Student: Which surface of the target does this minibinder cover?

Tutor: The target is a GNAT family N-acetyltransferase from the Terrabacteria group, and the binder lies against an arginine-rich patch where helices and loops border several strands. Every structure and outcome here is a computed prediction, with nothing measured in an assay.

Student: The target sequence is: MVTLRALSPDDAPALARVYSGASTRHTTGKPLTLDQAHDKIRTALARAAETPRAQWSWGILTDDELIGLIALRRRAPSMGTISYILREDSWDNGYATLAADQVVSIAFTTAGLNRLEAMHHPDNPASGRVLIKAGFTRVGTSDRHTDDGTTVPYQTYALQKP

The starting binder, our first working design, is: MDDNLTDEEFLRVAKEFKKKKGITEDDLSYKEKKEFHKFLIKKLGKEISEETFLNSPKKRGLFFQFNA

Predicted starting complex, target first:
């Protein structure tokens, strides 16, 4: 069972632990410092206060322990993207799918969106499996330029409101 | 459209803006993009239309963030 809860500044140490291992490979590329974790929470709170709301960010909890982060970001008036990260020792328990299911429901009801998109690095197919289980359909690739000048064909997924 | 702004200048100023604001995300929200636009004009002294800047497909690709 996972619970989603809004982030607070007190969550920064736990969030830094989420961003401290293999989970960073296709996200930040390296661990977050405590100061960077504070900055991440502050940015999420500032974006949550925008009109219209620009971002929803939740800690993913099991047994009252924060094990990850899932976010919904507005990209257009009725479309948003989701992303998540789990602490490495919490992988393979279905937690990401359970969290994604809850965010999909919120996106289509409280957030008033009618379409969700997501994408993942091609070397992270586990993220694609989570998206499929949460009801997303693979819709193609989106080329991204990296700082070293290479192009990475990110795998893209979409879900329309029923 | 920004004819006199290279991708290298854009990325450099974007990195500086994010550092000043404490933004660790790869993206900017709509409000943050408006703030960045003002920062960019002030930093480079170039005249850039806000509407053209915010809607440019080329510059939008530089701000995406995705799942782990």
């Amino acid at each position: 069972m996972v619970t989603l809860r809004a982030l607070s500044p007190d969550d920064a140490p736990a969030l830094a632990r989420v961003y401290s291992g293999a989970s960073t490979r296709h996200t930040t590329g390296k661990p977050l410092t405590l100061d960077q974790a504070h900055d991440k929470i502050r940015t999420a709170l500032a974006r949550a206060a925008e009109t219209p709301r620009a971002q929803w960010s939740w800690g993913i909890l099991t047994d009252d322990e924060l094990i990850g982060l899932i976010a919904l970001r507005r990209r257009a008036p009725s479309m948003g993207t989701i992303s998540y990260i789990l602490r490495e020792d919490s992988w393979d328990n279905g937690y990401a799918t359970l969290a994604a299911d809850q965010v999909v429901s919120i996106a289509f009801t409280t957030a008033g969106l009618n379409r969700l998109e997501a994408m993942h690095h091609p070397d992270n197919p586990a993220s694609g499996r989570v998206l499929i289980k949460a009801g997303f359909t693979r819709v193609g690739t989106s080329d991204r330029h990296t700082d070293d000048g290479t192009t990475v064909p990110y795998q893209t997924y979409a879900l329309q409101k029923p | 459209m920004d004819d006199n702004l290279t991708d290298e200048e854009f990325l450099r100023v974007a990195k500086e803006f994010k550092k000043k604001k404490g933004i660790t995300e790869d993206d900017l929200s709509y409000k943050e993009k408006k703030e960045f636009h003002k920062f960019l004009i002030k930093k480079l002294g170039k005249e850039i239309s806000e509407e053209t800047f915010l809607n440019s497909p080329k510059k939008r690709g530089l701000f995406f963030q995705f799942n782990a």

What happens when binder Ser29 goes to Gln?

Tutor: That is predicted to be very damaging. Ser29, in a loop, packs against target Arg47 and hydrogen-bonds to Glu50. With Gln, no reliable pose emerges, so perhaps the longer side chain doesn't fit. We keep Ser.

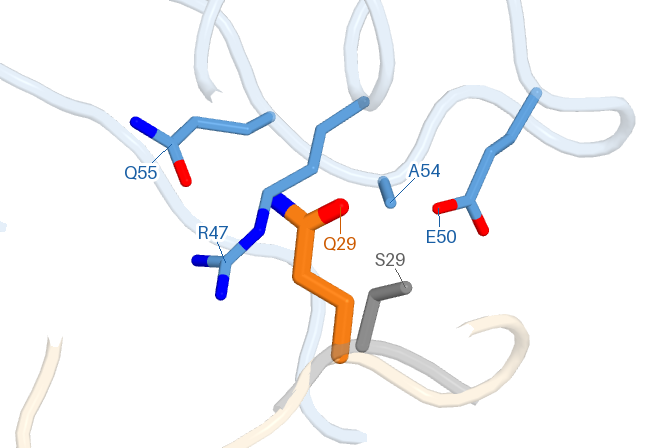
Ser29 to Gln near target Arg47 and Glu50, with the old side chain gray, the new one orange and target residues blue. Here and below, any dashes link polar atoms that lie close in one sampled model; only those that persist from model to model count as bonds in the text.

Student: And binder Glu25 to Gly with Asn67 to Ser?

Tutor: The pair gives a far poorer predicted binder and is dropped. Glu25 forms salt bridges with target Lys40 and Arg73, which Gly cannot do, while Asn67 only grazes the target. The variant's placement is uncertain, and neither edit can be blamed alone.

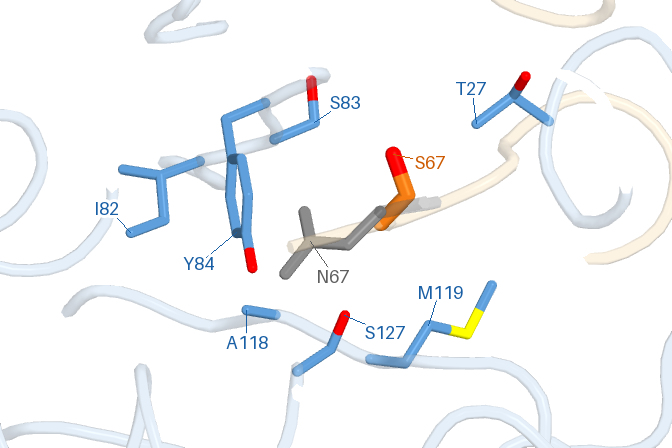
Asn67 to Ser near target Ser83, Tyr84 and Met119.

Student: What about Tyr30 to Ile, in the binder's second helix?

Tutor: It is predicted to be tolerated. Tyr brushes target Glu50, whereas Ile rests on Arg75. Gains and losses elsewhere seem to cancel, and the working design keeps Tyr.

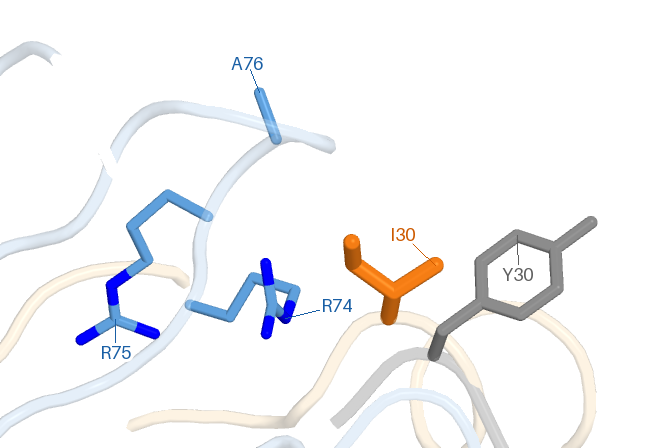
Tyr30 to Ile beside target Arg74, Arg75 and Ala76.

Student: Lys33 to Gln, in the same helix?

Tutor: That is expected to help, and it enters the working design. Lys has no lasting contact, and Gln only skims target Arg74 and Arg75, but removing a positive charge near them may ease repulsion. The pose shifts: binder Lys15 pairs with target Asp147, and the Leu28 backbone bonds to target Arg75.

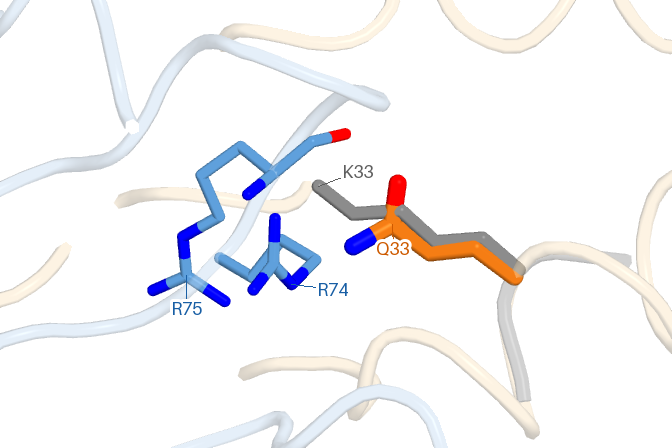
Lys33 to Gln near target Arg74 and Arg75.

Student: How does Phe66 to Val fare, in the binder's tail?

Tutor: It is predicted to be harmless, though it isn't adopted. Phe lies against target His26, Thr27, Arg144 and Tyr154. Val keeps Tyr154 and reaches Met119, so a smaller hydrophobic group apparently suffices.

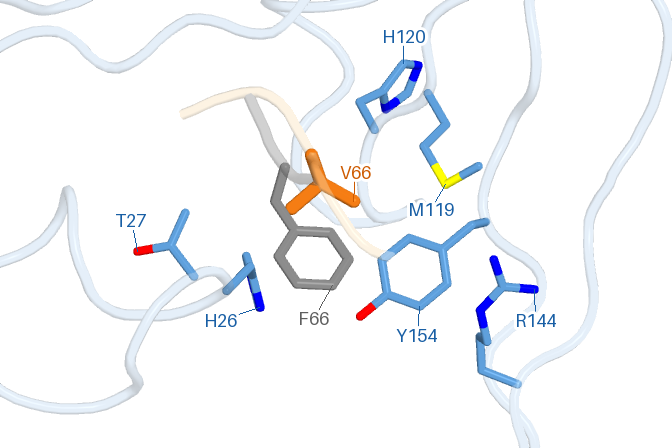
Phe66 to Val near target Met119, Arg144 and Tyr154.

Student: Suppose binder Glu25 goes to Ile and Arg60 to Lys.

Tutor: Together they are expected to hurt, so both are discarded. Ile loses Glu25's hydrogen bond to target Thr43. Lys preserves Arg60's salt bridge with target Glu117 but trades Ser142 for Met119. Either edit could be responsible.

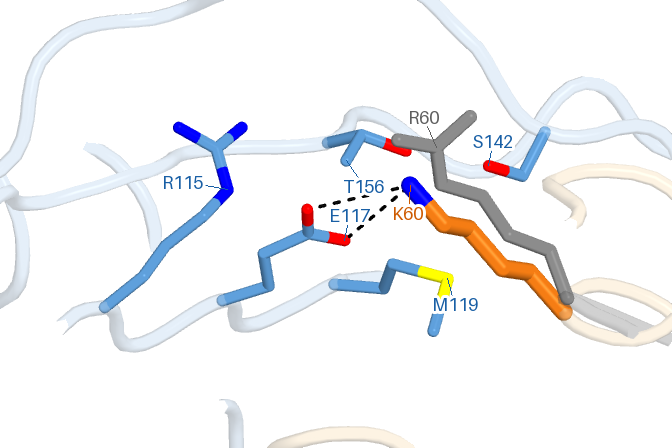
Arg60 to Lys near target Glu117, Met119 and Ser142.

Student: And binder Gln33 to Arg with Asn67 to Thr?

Tutor: This round is predicted to be very harmful, and the working design stands. Arg restores the positive charge and finds no stable partner. Asn67 hydrogen-bonds to target Ser127 and the backbones of Tyr84 and Met119, while Thr makes only glancing contact. The pose also moves, which obscures each edit's share.

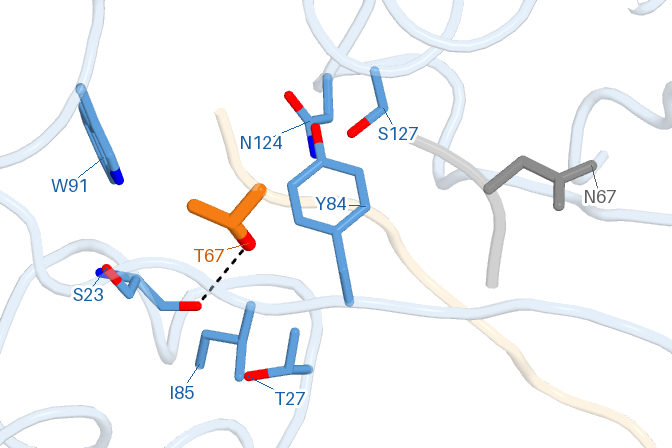
Asn67 to Thr near target Tyr84, Asn124 and Ser127.

Student: What does Phe64 to Tyr do in the binder's tail?

Tutor: It makes a better predicted binder and is carried forward. Phe sits on target Met119, Ser142, Asp143, Arg144 and Tyr154. Tyr keeps Met119 but turns toward Arg75 and Thr81, where its hydroxyl may suit the polar surroundings. Binder Asp7 also gains a hydrogen bond to target His145.

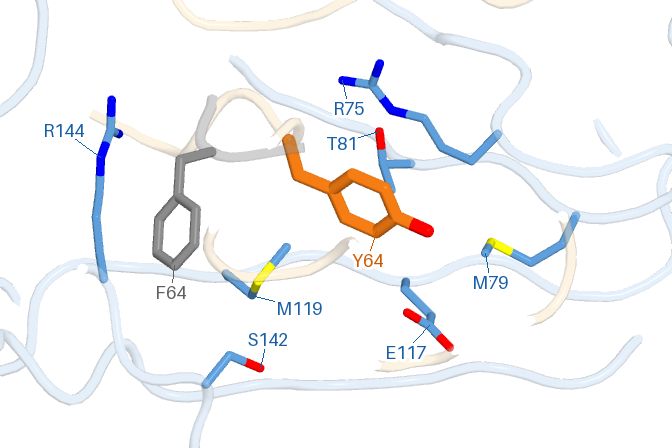
Phe64 to Tyr among target Arg75, Thr81, Met119 and Arg144.

Student: And binder Phe66 to Leu?

Tutor: No real change is predicted, so Phe stays. Phe now rests on target Tyr154, and Leu adds Met119 and His120. As with Val, the aromatic ring seems optional.

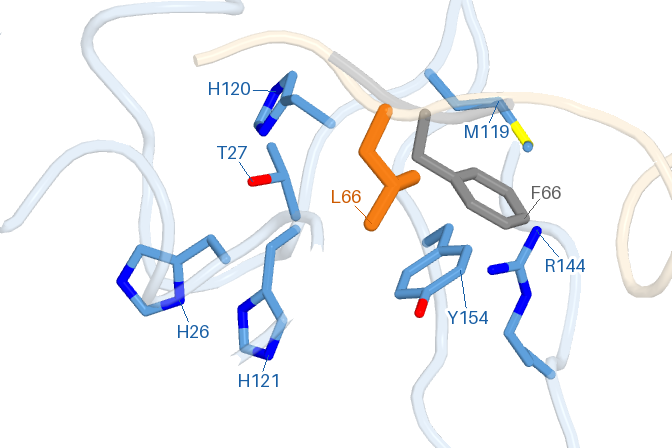
Phe66 to Leu near target Met119, His120 and Tyr154.

Student: What about Glu25 to Trp, in the binder's loop?

Tutor: That is predicted to be harmful, and we keep Glu. Glu packs against target Thr43, while Trp settles on nothing. Like Gly and Ile, it lacks the acidic group that probably suits this basic neighbourhood.

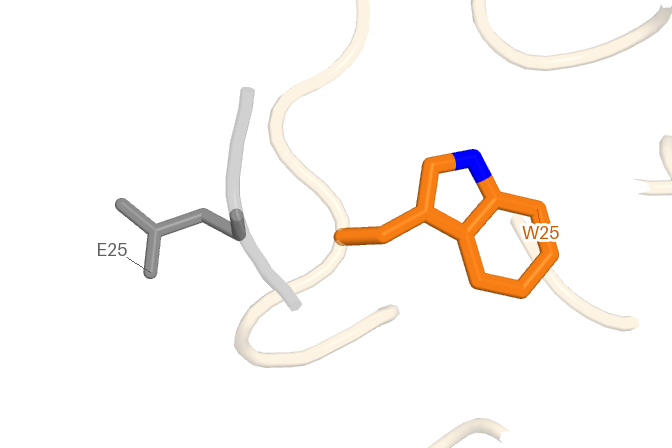
Glu25 to Trp, with no target residue near enough to be drawn.

Student: Binder Arg60 to Ile with Asn67 to Thr?

Tutor: The result is a much poorer predicted binder, which is set aside. Arg60, in the fourth helix, pairs with target Glu117 and lies along Met119, Ser142 and Thr156; Ile holds none of these. Thr also loosens Asn67's contact with target Tyr84, so both edits may contribute.

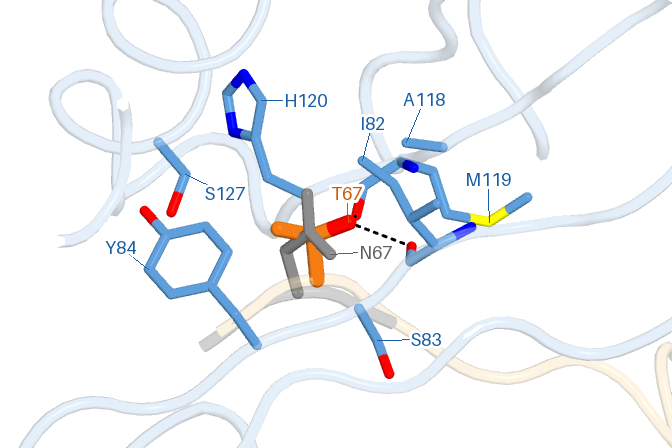
Asn67 to Thr near target Ser83, Tyr84 and Ser127.

Student: And binder Arg60 to Glu with Ala68 to Val?

Tutor: They are expected to hurt badly, and neither is kept. Glu gives up the salt bridge to target Glu117, which would now repel it, and rests on Arg144 in a shifted pose. Val loses the terminal alanine's faint contacts around target Tyr84. Charge reversal is a plausible cause, but it isn't isolated.

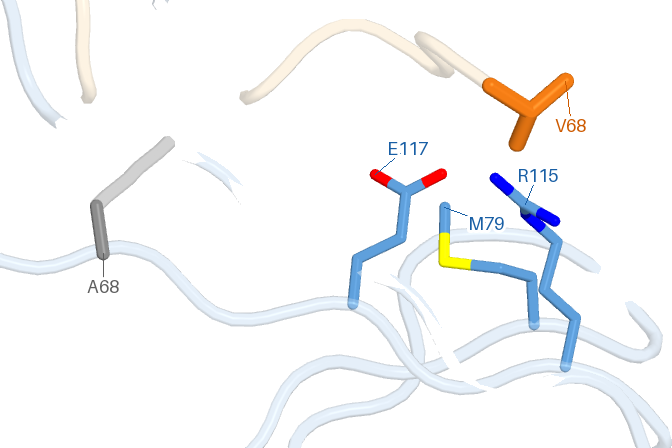
Ala68 to Val, shown with target Met79, Arg115 and Glu117.

Student: How about Asp27 to Trp, in the binder's loop?

Tutor: Severe damage is predicted, so Asp remains. Asp forms salt bridges with target Arg47, Arg73 and Arg75. Trp packs against the same arginines and Ala54, but it is uncharged. Packing apparently cannot replace a carboxylate in this cluster.

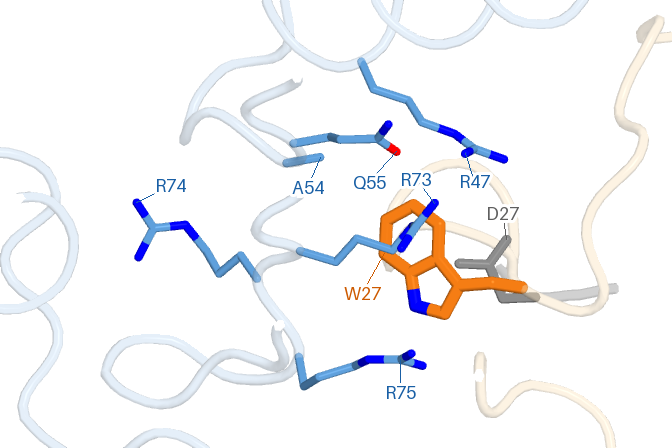
Asp27 to Trp among target Arg47, Ala54, Arg73 and Arg75.

Student: What of binder Asn55 to Tyr with Asn67 to Ile?

Tutor: The pair is predicted to be advantageous, and both join the working design. Asn55, in the third helix, hardly reaches target Ala76, whereas Tyr covers Ala76, Pro77 and Met79 and hydrogen-bonds to the Ser78 backbone. Ile67 extends Asn's contact with target Tyr84 to Ser83, Ser127 and Leu131, and pairs backbone to backbone with Met119. Both plausibly bury more nonpolar surface, so this round cannot divide the credit.

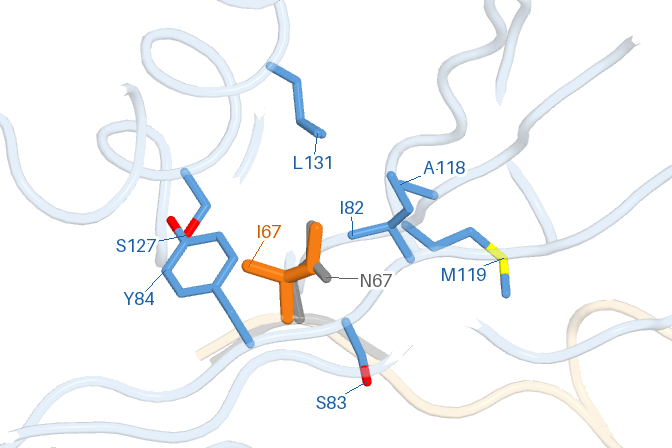
Asn67 to Ile among target Ser83, Tyr84, Met119, Ser127 and Leu131.

Student: And binder Leu54 to Tyr with Tyr64 to Phe?

Tutor: That yields a poorer predicted binder, so we keep neither. Tyr54 touches target Ala76 and Pro77 just as Leu does. Phe64 leaves target Arg75, Thr81 and Met119 for Arg144 and Tyr154, and binder Tyr55 loses much of its hold. This fits the earlier preference for Tyr64, though the other edit may matter too.

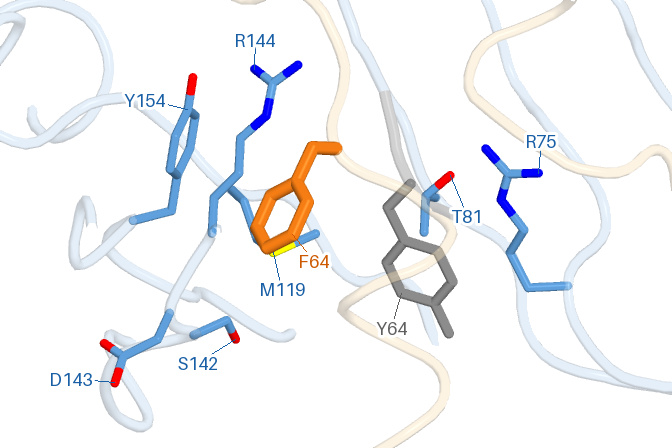
Tyr64 to Phe among target Arg75, Thr81, Arg144 and Tyr154.

Student: Binder Tyr55 to Trp with Ile67 to Gln?

Tutor: This is predicted to be highly damaging and is not carried forward. Trp retains target Ala76 and Met79 but loses Pro77 and the bond to Ser78. Gln keeps none of Ile's contacts, perhaps being too polar for the pocket by target Leu131. The costs can't be separated.

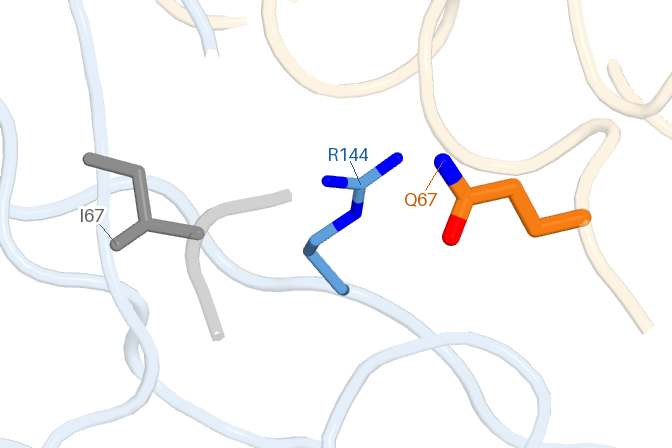
Ile67 to Gln, shown with target Arg144.

Student: What if binder Tyr55 goes to Gly?

Tutor: It is expected to hurt, so Tyr stays. Gly gives up the packing and hydrogen bond along target Ala76 to Met79. As a lone edit, it suggests Tyr55 contributes in its own right, although Gly may also weaken the helix.

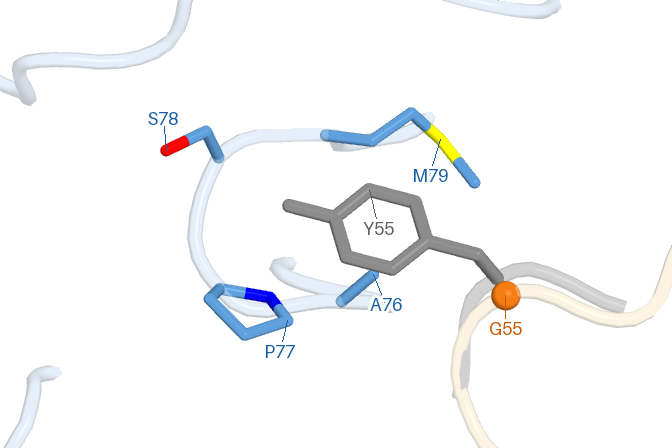
Tyr55 to Gly beside target Ala76, Pro77, Ser78 and Met79.

Student: And binder Arg60 to Phe?

Tutor: That is predicted to be harmful, and Arg is retained. Phe still lies on target Met119 and Ser142, but it only packs against Glu117 where Arg forms a salt bridge. The charge seems valuable, even with target Arg115 close by.

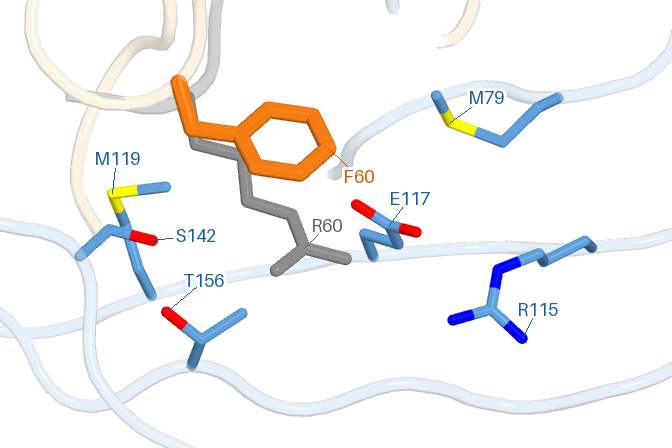
Arg60 to Phe near target Arg115, Glu117, Met119 and Ser142.

Student: What about binder Gly61 to Glu with Tyr64 to Asp?

Tutor: They make a poorer predicted binder, and the working design is unchanged. Glu61, like Gly, only grazes target Ser142, Asp143 and Arg144. Asp64 gains a salt bridge with target Arg75 but abandons Thr81 and Met119. The lost ring may outweigh that gain, though Glu61 could share the blame.

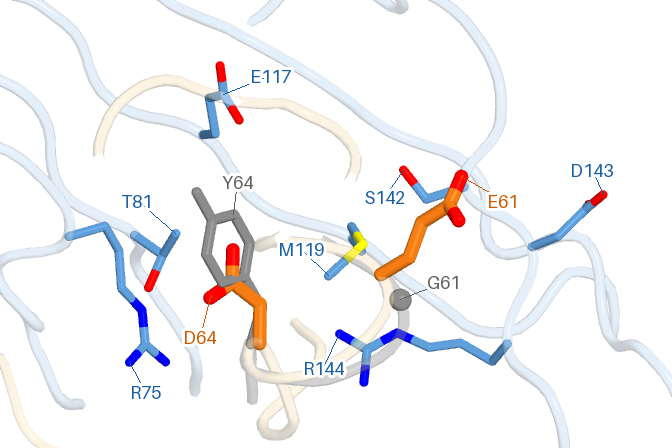
Gly61 to Glu and Tyr64 to Asp near target Arg75, Thr81, Met119 and Asp143.

Student: So which design comes out best?

Tutor: The one combining Lys33 to Gln, Phe64 to Tyr, Asn55 to Tyr and Asn67 to Ile. It is a far better predicted binder than the start, with a confidently modelled interface.

Its sequence is: MDDNLTDEEFLRVAKEFKKKKGITEDDLSYKEQKEFHKFLIKKLGKEISEETFLYSPKKRGLFYQFIA

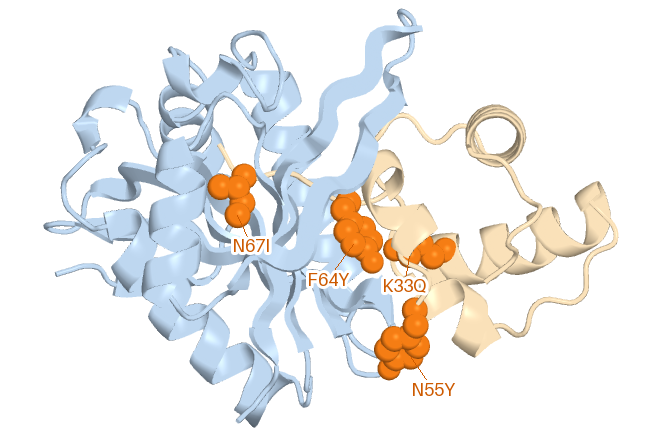
The whole final complex, with the target pale blue, the binder pale orange and side chains that differ from the start as orange spheres.

Student: What does this target want from a binder?

Tutor: The predictions favor an acidic loop, with binder Asp27 amid target Arg47, Arg73 and Arg75, Glu25 by target Thr43, and a small Ser29 by target Glu50. They prefer neutral Gln to a positive charge at binder position 33, and Arg at 60, facing target Glu117.

For packing, they favor binder Tyr55 over target Ala76 to Met79, Tyr64 across target Arg75, Thr81 and Met119, and probably a hydrophobic Ile67 by target Tyr84 and Leu131. Binder position 30 tolerates Ile, and 66 accepts Val or Leu.

They argue against trading the loop's acids or Arg60 for hydrophobic bulk, lengthening Ser29, or stripping the side chain from Tyr55. Ser, Thr and Gln at binder position 67 also look unfavorable, though each appears only alongside another edit.